Student: Which surface of the target does this nanobody cover?

Tutor: The target is a KTSC domain-containing protein from Sutterella. The binder covers its C-terminal helical stretch, part of a central helix, and strands and loops near the N-terminus. The structures are modelled, so every effect on binding is a prediction too.

Student: I have the sequences here, each numbered sequentially, without an antibody scheme.

Target: MNRKPIHRGGILSAGYDPTRRWLDVEFDTHRVLRCENVGPEAASSFLRSASPFGYWKDEIEENYVVREISRAESEKERPIEKKGVDALKALFGE

Starting binder: QVQLVESGGRLVQTGGSLRLSCAASGDTFGLVYEGWFRQAPGKEREFVAAISVIYDETYYADSVAGRFTISRDNAKNTVALQMNSLKPEDTAIYYCAAVLVSDDGDYENYWGQGTQVTVSS

This is the structural model for those sequences.
Amino acid sequence: MNRKPIHRGGILSAGYDPTRRWLDVEFDTHRVLRCENVGPEAASSFLRSASPFGYWKDEIEENYVVREISRAESEKERPIEKKGVDALKALFGE
Amino acid sequence: QVQLVESGGRLVQTGGSLRLSCAASGDTFGLVYEGWFRQAPGKEREFVAAISVIYDETYYADSVAGRFTISRDNAKNTVALQMNSLKPEDTAIYYCAAVLVSDDGDYENYWGQGTQVTVSS
Repeated sequence: MNRKPIHRGGILSAGYDPTRRWLDVEFDTHRVLRCENVGPEAASSFLRSASPFGYWKDEIEENYVVREISRAESEKERPIEKKGVDALKALFGE
Repeated sequence: QVQLVESGGRLVQTGGSLRLSCAASGDTFGLVYEGWFRQAPGKEREFVAAISVIYDETYYADSVAGRFTISRDNAKNTVALQMNSLKPEDTAIYYCAAVLVSDDGDYENYWGQGTQVTVSS
């Protein structure tokens, strides 16, 4: 998945896969944690948070299944992430 | 079901500006993209702009890049298209569209009825 840079509160980056409902969080220890069954609204709230580590501790870590994955596993691209606008148009049925 | 209602389409002069708005209502859980498409008479519908709801990342067709700006008001569940430096070639019906992810992890898409934009010489 494509992770967005954060660089705040000990978090380097995070990304969300809406079809698999995975939220991946990369920490400054270089560990990547995958949170499973995360809905789009919770992922959006985390990604928009001014205090992402606080949100993680309070809302994510306790409420979702979390497992450690390799950076390579997290960075595997999906077809839409590889193709940009053309793949995006296909999601709209175009 | 999601319902999309566009507004703001009208007649403007070349070089003018116009702001389109789209309100989403109904079951918007799973909303991941919103965008604008347009169709001129006798032409295929074409992509104009989209925004990722999750990341607030924007995407533009080459023909409108630098002139059009897509934005989203998450509190109102609305998306807007600011159109500047309008040209006669921008004349079209503009459609709001949305992409959702179902509970089963499948993408679904929904479309508005469109709003007419006419740019006079």

The first trial makes the binder swaps p.Phe29Gly and p.Asn109Leu. Do they favour binding or disfavour it?

Tutor: They strongly disfavour it in the prediction, so the starting design remains the baseline. Originally, Phe29 in CDR1 rests against target Glu41, while Asn109 in CDR3 touches target Phe92 and hydrogen-bonds to the Leu91 backbone. Leucine's side chain cannot make that bond, but the variant has no reliable placement to confirm a cause.

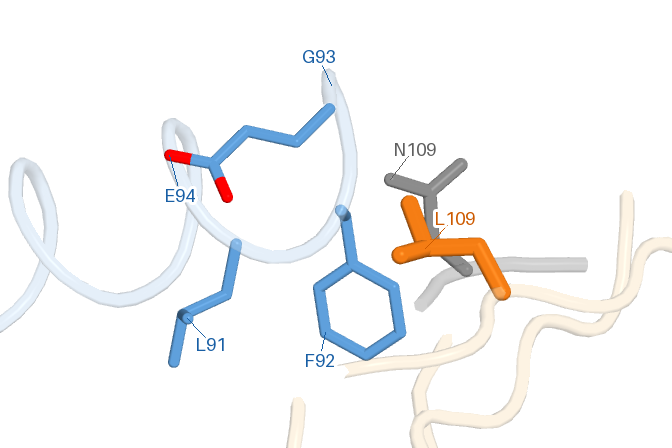
The p.Asn109Leu swap near target Leu91 and Phe92, with the old side chain gray, the new one orange and target residues blue. Each close-up shows one of several predicted models, with close polar atoms joined by dashes; a bond that most other predictions lack is treated as absent in the text.

Student: Are p.Gly35Ala and p.Ala97Trp favourable or unfavourable?

Tutor: Very unfavourable, as modelled, and both are dropped. Binder Gly35 grazes target Phe92, and Ala97 sits against it. Larger side chains may crowd that ring, though the new complex is too uncertain to tell.

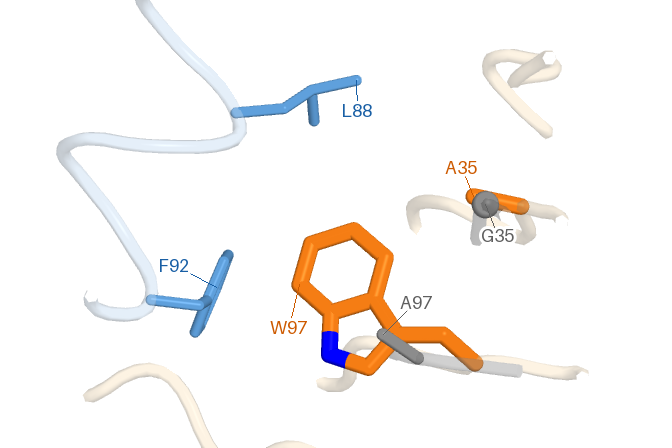
The p.Ala97Trp and p.Gly35Ala swaps near target Leu88 and Phe92.

Student: With p.Ala98Tyr and p.Asn109Trp, is binding tighter or looser than the baseline's?

Tutor: Looser, by prediction, so neither stays. Both CDR3 positions border target Phe92, Ala98 only lightly. The bulky rings may not fit, and Asn109's bond to the target backbone may be lost, but no dependable arrangement emerges.

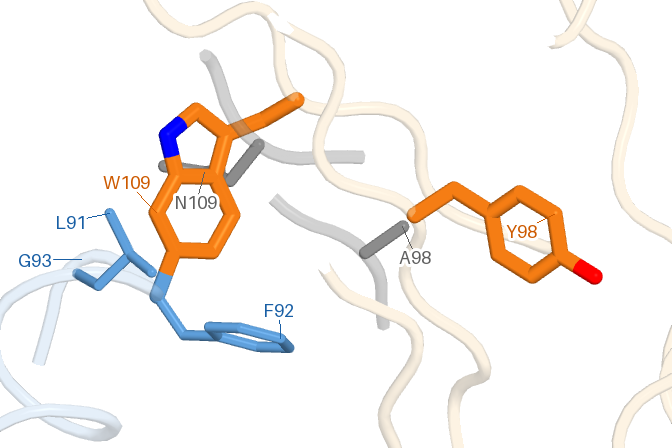
The p.Asn109Trp and p.Ala98Tyr swaps near target Leu91, Phe92 and Gly93.

Student: Do p.Asp56Asn, p.Val101Ile and p.Tyr107Gly help binding or hinder it?

Tutor: They are predicted to hinder it greatly and are discarded. In the baseline, binder Asp56 forms a salt bridge with target Arg48, Val101 meets target Pro18, and Tyr107 lies against target Thr19 and Leu91. Removing a charge or a ring could each be costly, but the variant's contacts are unresolved.

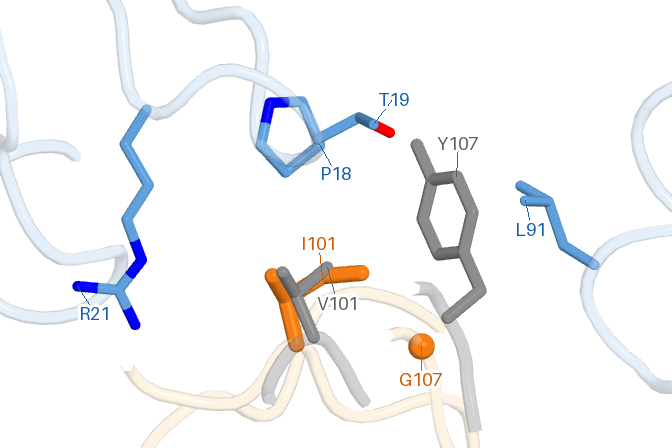
The p.Val101Ile and p.Tyr107Gly swaps near target Pro18, Thr19, Arg21 and Leu91.

Student: How would you rate p.Thr28Ser, p.Tyr55Glu and p.Ser102Glu?

Tutor: Highly unfavourable in the model, so the baseline stands. Binder Thr28 skims target Glu41, and Ser102 bonds through its backbone to target Arg21. Tyr55 in CDR2 contacts target Lys4 and Leu47 and hydrogen-bonds to the Tyr16 backbone. A carboxylate may suit that partly nonpolar site poorly, though this variant cannot be placed reliably either.

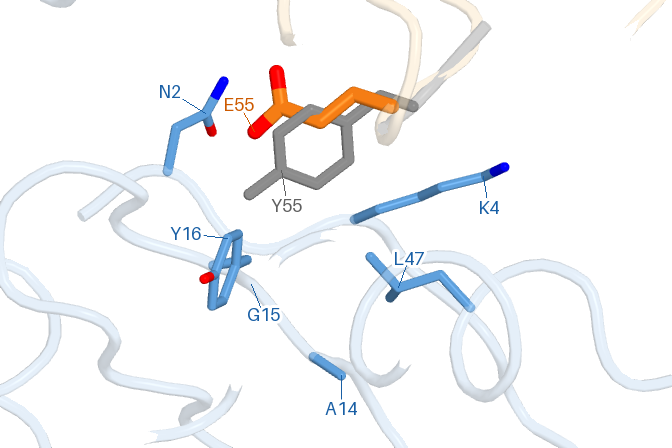
The p.Tyr55Glu swap, laid onto the earlier design's pose, near target Lys4, Tyr16 and Leu47.

Student: Do p.Phe29Ser, p.Ile54Val and p.Tyr55Phe tighten or loosen binding?

Tutor: They are predicted to tighten it, and all three enter the baseline. Binder Ser29 only brushes target Pro40 and Glu41. Val54 keeps isoleucine's contacts with target Tyr16 and Pro40 and adds Ala43. Phe55 gives up the hydroxyl's bond but lies along target Ala14, Gly15 and Tyr16, still touching Lys4 and Leu47. Smaller side chains may let CDR2 settle closer, though no single swap can take the credit.

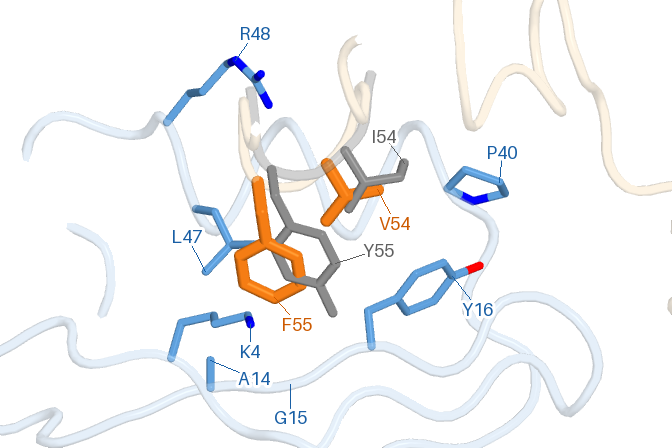
The p.Tyr55Phe and p.Ile54Val swaps near target Lys4, Tyr16, Pro40 and Leu47.

Student: Does p.Val99Trp favour binding or disfavour it?

Tutor: It disfavours predicted binding, so valine stays. Both side chains meet target Leu91 and Phe92 from CDR3, and tryptophan even adds a hydrogen bond to the Leu91 backbone. However, binder Ala50 loses target Phe92 and binder Phe55 loses target Ala14. I infer that the large ring disturbs the surrounding fit, despite new contacts with target Ile80.

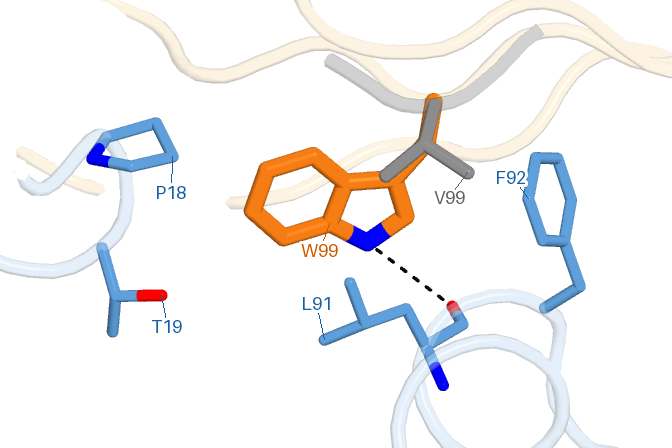
The p.Val99Trp swap near target Pro18, Leu91 and Phe92.

Student: Is p.Phe55Met favourable or unfavourable?

Tutor: Favourable, as computed, and it joins the baseline. Methionine keeps target Lys4, Gly15 and Tyr16, gives up Ala14 and Leu47, and bonds through its backbone to Lys4. Binder Gly30 gains a backbone bond to target Glu41, while binder Glu57 loses a salt bridge with target Lys4. A flexible nonpolar chain may follow this strand more easily than a rigid ring.

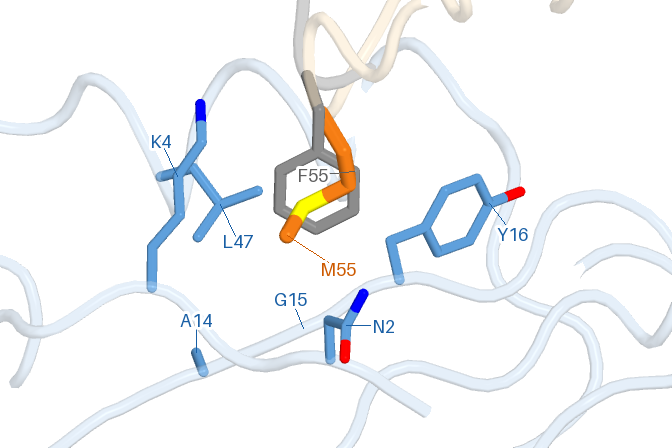
The p.Phe55Met swap near target Lys4, Gly15, Tyr16 and Leu47.

Student: Is binding tighter or looser with p.Ser29Thr, p.Ala97Lys and p.Ala98Gly?

Tutor: Much looser, the prediction says, and none is kept. Binder position 29 still just grazes target Glu41. Lys97 meets target Leu91 instead of Phe92, and Gly98 loses alanine's faint contact with Phe92. The salt bridge from binder Arg45 to target Glu94 also goes. A long, charged side chain plausibly disrupts this hydrophobic patch.

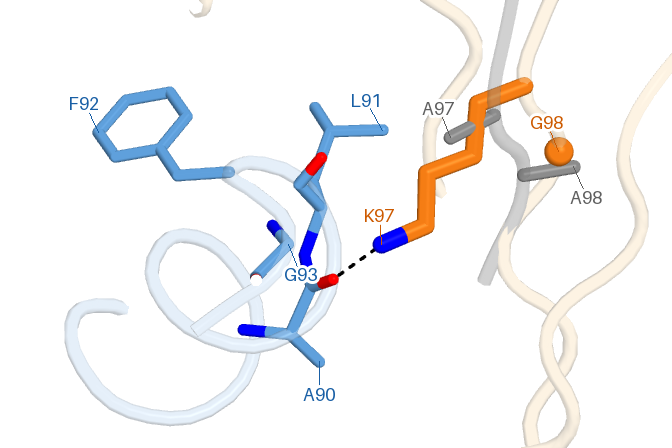
The p.Ala97Lys and p.Ala98Gly swaps near target Leu91 and Phe92.

Student: Do p.Gly35Gln and p.Tyr107His help or hinder?

Tutor: They sharply hinder modelled binding, leaving the baseline unchanged. Binder Gln35 presses on target Phe92, which glycine only skims, but binder Tyr33 loses that ring. Tyr107 covers target Thr19 and Leu91 and bonds to the Pro18 and Thr19 backbones, whereas histidine hardly reaches Leu91. Crowding at 35 and reduced coverage at 107 could both contribute.

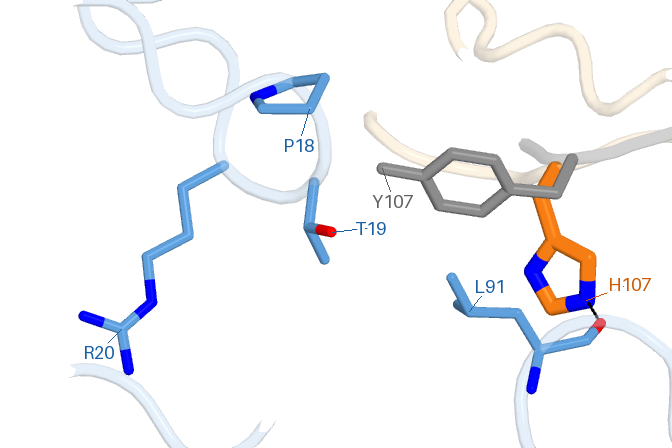
The p.Tyr107His swap near target Pro18, Thr19 and Leu91.

Student: What is the verdict on p.Tyr33Phe, p.Asp56Ser and p.Ala98Pro?

Tutor: Unfavourable by prediction, so they are set aside. Binder Phe33 keeps tyrosine's contacts with target Pro18, Leu88, Leu91 and Phe92 and adds Ile80. But Ser56 cannot retain aspartate's salt bridge, by now with target Lys4, and Pro98 slips away from target Phe92. Binder Arg45 also loses its bridge to target Glu94. The missing charge pairs may explain the decline.

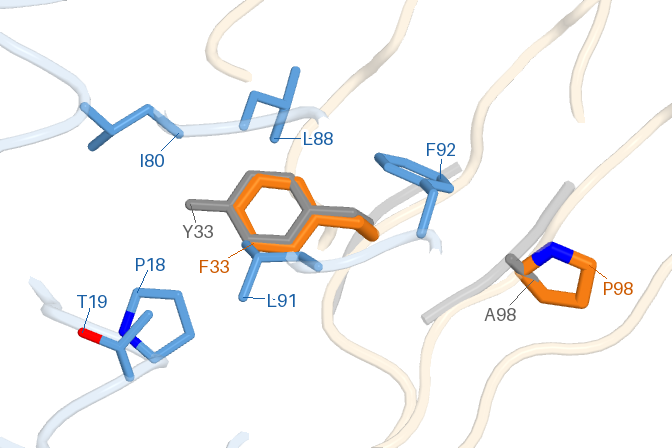
The p.Tyr33Phe and p.Ala98Pro swaps near target Pro18, Ile80, Leu88, Leu91 and Phe92.

Student: Do p.Tyr59Arg, p.Ala97Asp and p.Tyr107Ser strengthen or weaken binding?

Tutor: They are expected to weaken it greatly, and the baseline holds. The binder shifts on the target: its position 59 moves from target Ile80 and Leu88 to Leu91 and Phe92, position 97 from Phe92 to Leu88, and position 107 from Pro18, Thr19 and Leu91 to Lys89. New hydrogen bonds form, but apparently cannot compensate for putting polar groups in place of nonpolar packing.

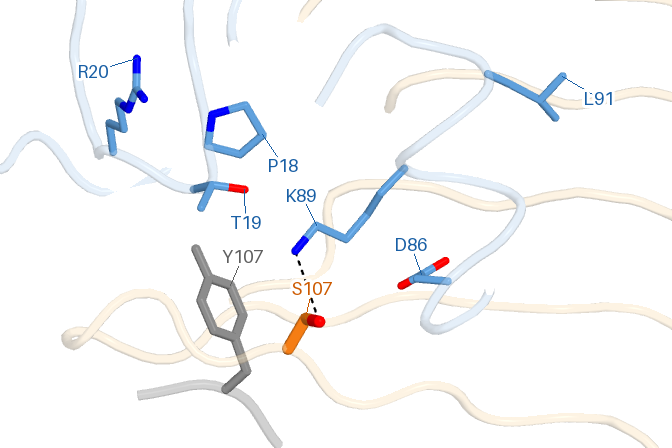
The p.Tyr107Ser swap with target Pro18, Thr19, Lys89 and Leu91.

Student: Do p.Val54Ile, p.Glu57Asp and p.Val101Gln favour binding or disfavour it?

Tutor: They heavily disfavour it in the model and are not carried forward. Binder Ile54 keeps target Tyr16, Pro40 and Ser44 but loses Ala43. Glu57 bonds to target Asn2 and pairs with Arg78, and the shorter aspartate does neither. Gln101 retains valine's contact with target Pro40 and adds bonds to Arg21 and the Pro18 backbone, yet binder Gly30 and Met55 lose their backbone bonds. The losses seem to outweigh the gains.

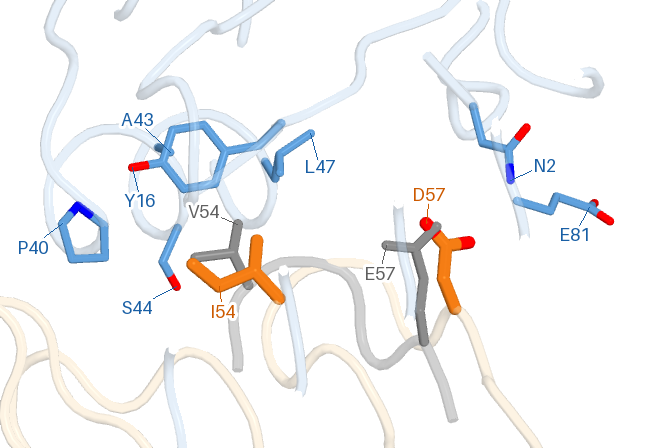
The p.Val54Ile and p.Glu57Asp swaps near target Asn2, Tyr16, Pro40, Ala43 and Glu81.

Student: Are p.Gly35Ile, p.Glu57Leu and p.Asp103Asn favourable or unfavourable?

Tutor: Very unfavourable, as predicted, so all are dropped. Binder Ile35 reaches target Leu88 and Phe92, but binder Tyr33 loses target Leu91 and Phe92, again suggesting crowding. Leu57 removes a like-charge encounter with target Glu81, but also forfeits the links to Asn2 and Arg78. Asn103 loses aspartate's slight contact with target Arg21 and Asn37.

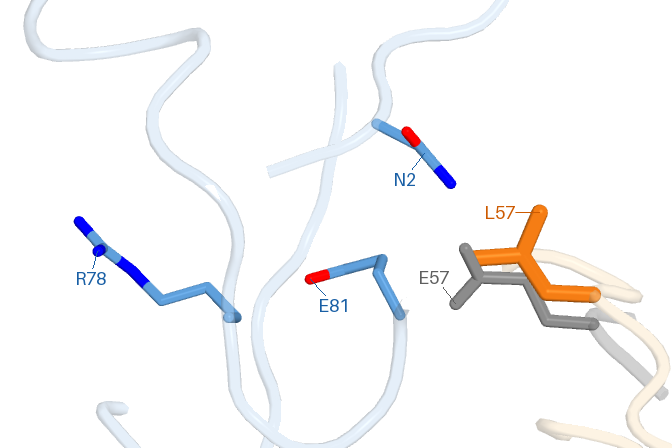
The p.Glu57Leu swap near target Asn2, Arg78 and Glu81.

Student: With p.Ala50Tyr and p.Val54Asp, is binding tighter or looser?

Tutor: Far looser, computationally, and neither is kept. In the baseline's CDR2, Ala50 fits against target Leu88 and Phe92, and Val54 against target Tyr16, Pro40, Ala43 and Ser44. Excess bulk and a buried charge are plausible problems, but the variant yields no trustworthy complex.

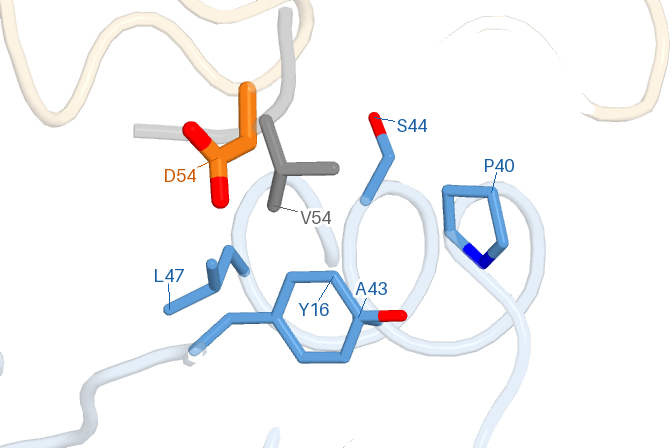
The p.Val54Asp swap, laid onto the earlier design's pose, near target Tyr16, Pro40, Ala43 and Ser44.

Student: Do p.Asp106Lys and p.Tyr107Phe help binding or hinder it?

Tutor: They help predicted binding, and both join the baseline. Binder position 106 has no lasting contact with the target before or after. Phe107 still covers target Thr19 and Leu91 but gives up tyrosine's backbone bonds, suggesting that the ring matters more than the hydroxyl. The contacts do not explain the gain, and either swap could be responsible.

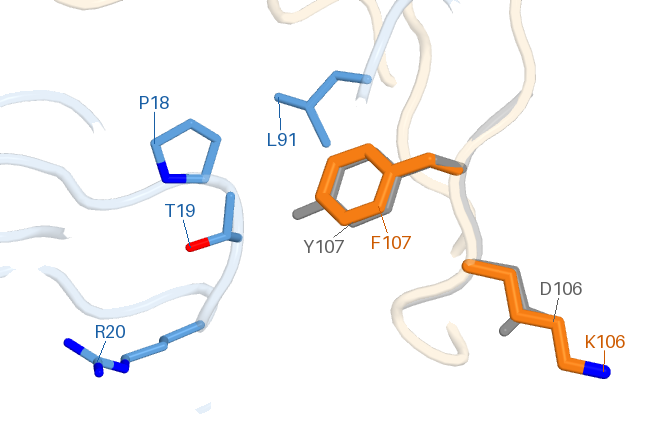
The p.Tyr107Phe and p.Asp106Lys swaps near target Pro18, Thr19, Arg20 and Leu91.

Student: Which design is best overall?

Tutor: That last one, carrying p.Phe29Ser, p.Ile54Val, p.Tyr55Met, p.Asp106Lys and p.Tyr107Phe. Its interface is modelled with confidence, and its predicted binding is far better than the starting design's.

Final binder: QVQLVESGGRLVQTGGSLRLSCAASGDTSGLVYEGWFRQAPGKEREFVAAISVVMDETYYADSVAGRFTISRDNAKNTVALQMNSLKPEDTAIYYCAAVLVSDDGKFENYWGQGTQVTVSS

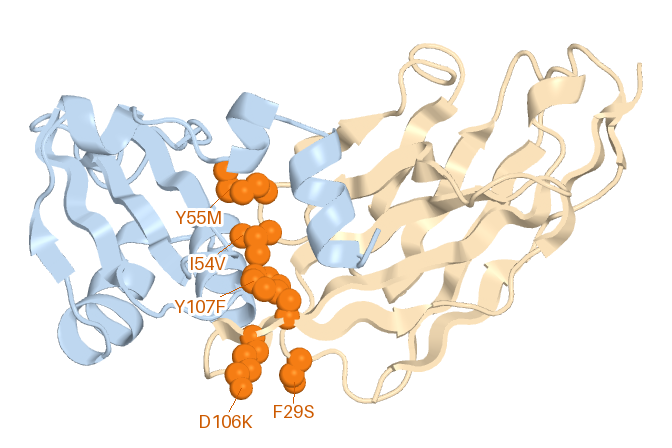
The whole final complex, with the target pale blue, the binder pale orange and side chains that differ from the start as orange spheres.

Student: So what does this target want from a binder?

Tutor: The predictions favour a close, largely nonpolar fit around target Leu88, Leu91 and Phe92. The binder supplies aromatic rings at 33, 37, 47, 59, 107 and 111, with small residues among them: Gly35, Ala50, Ala97, Ala98 and Val99. Near target Tyr16 and Pro40, the favoured pair is a compact Val54 and a flexible Met55.

Polar links complete the interface: binder Arg45 to target Glu94, Asp56 to target Lys4, Glu57 to target Arg78, and Asn109 to the target's Leu91 backbone. The models argue against enlarging the small residues, putting charge into the nonpolar sites, or giving up a six-membered ring at 107. Most of those warnings rest on combined swaps, so they are tentative for any one position. An added hydrogen bond does not ensure better predicted binding when the surrounding fit suffers.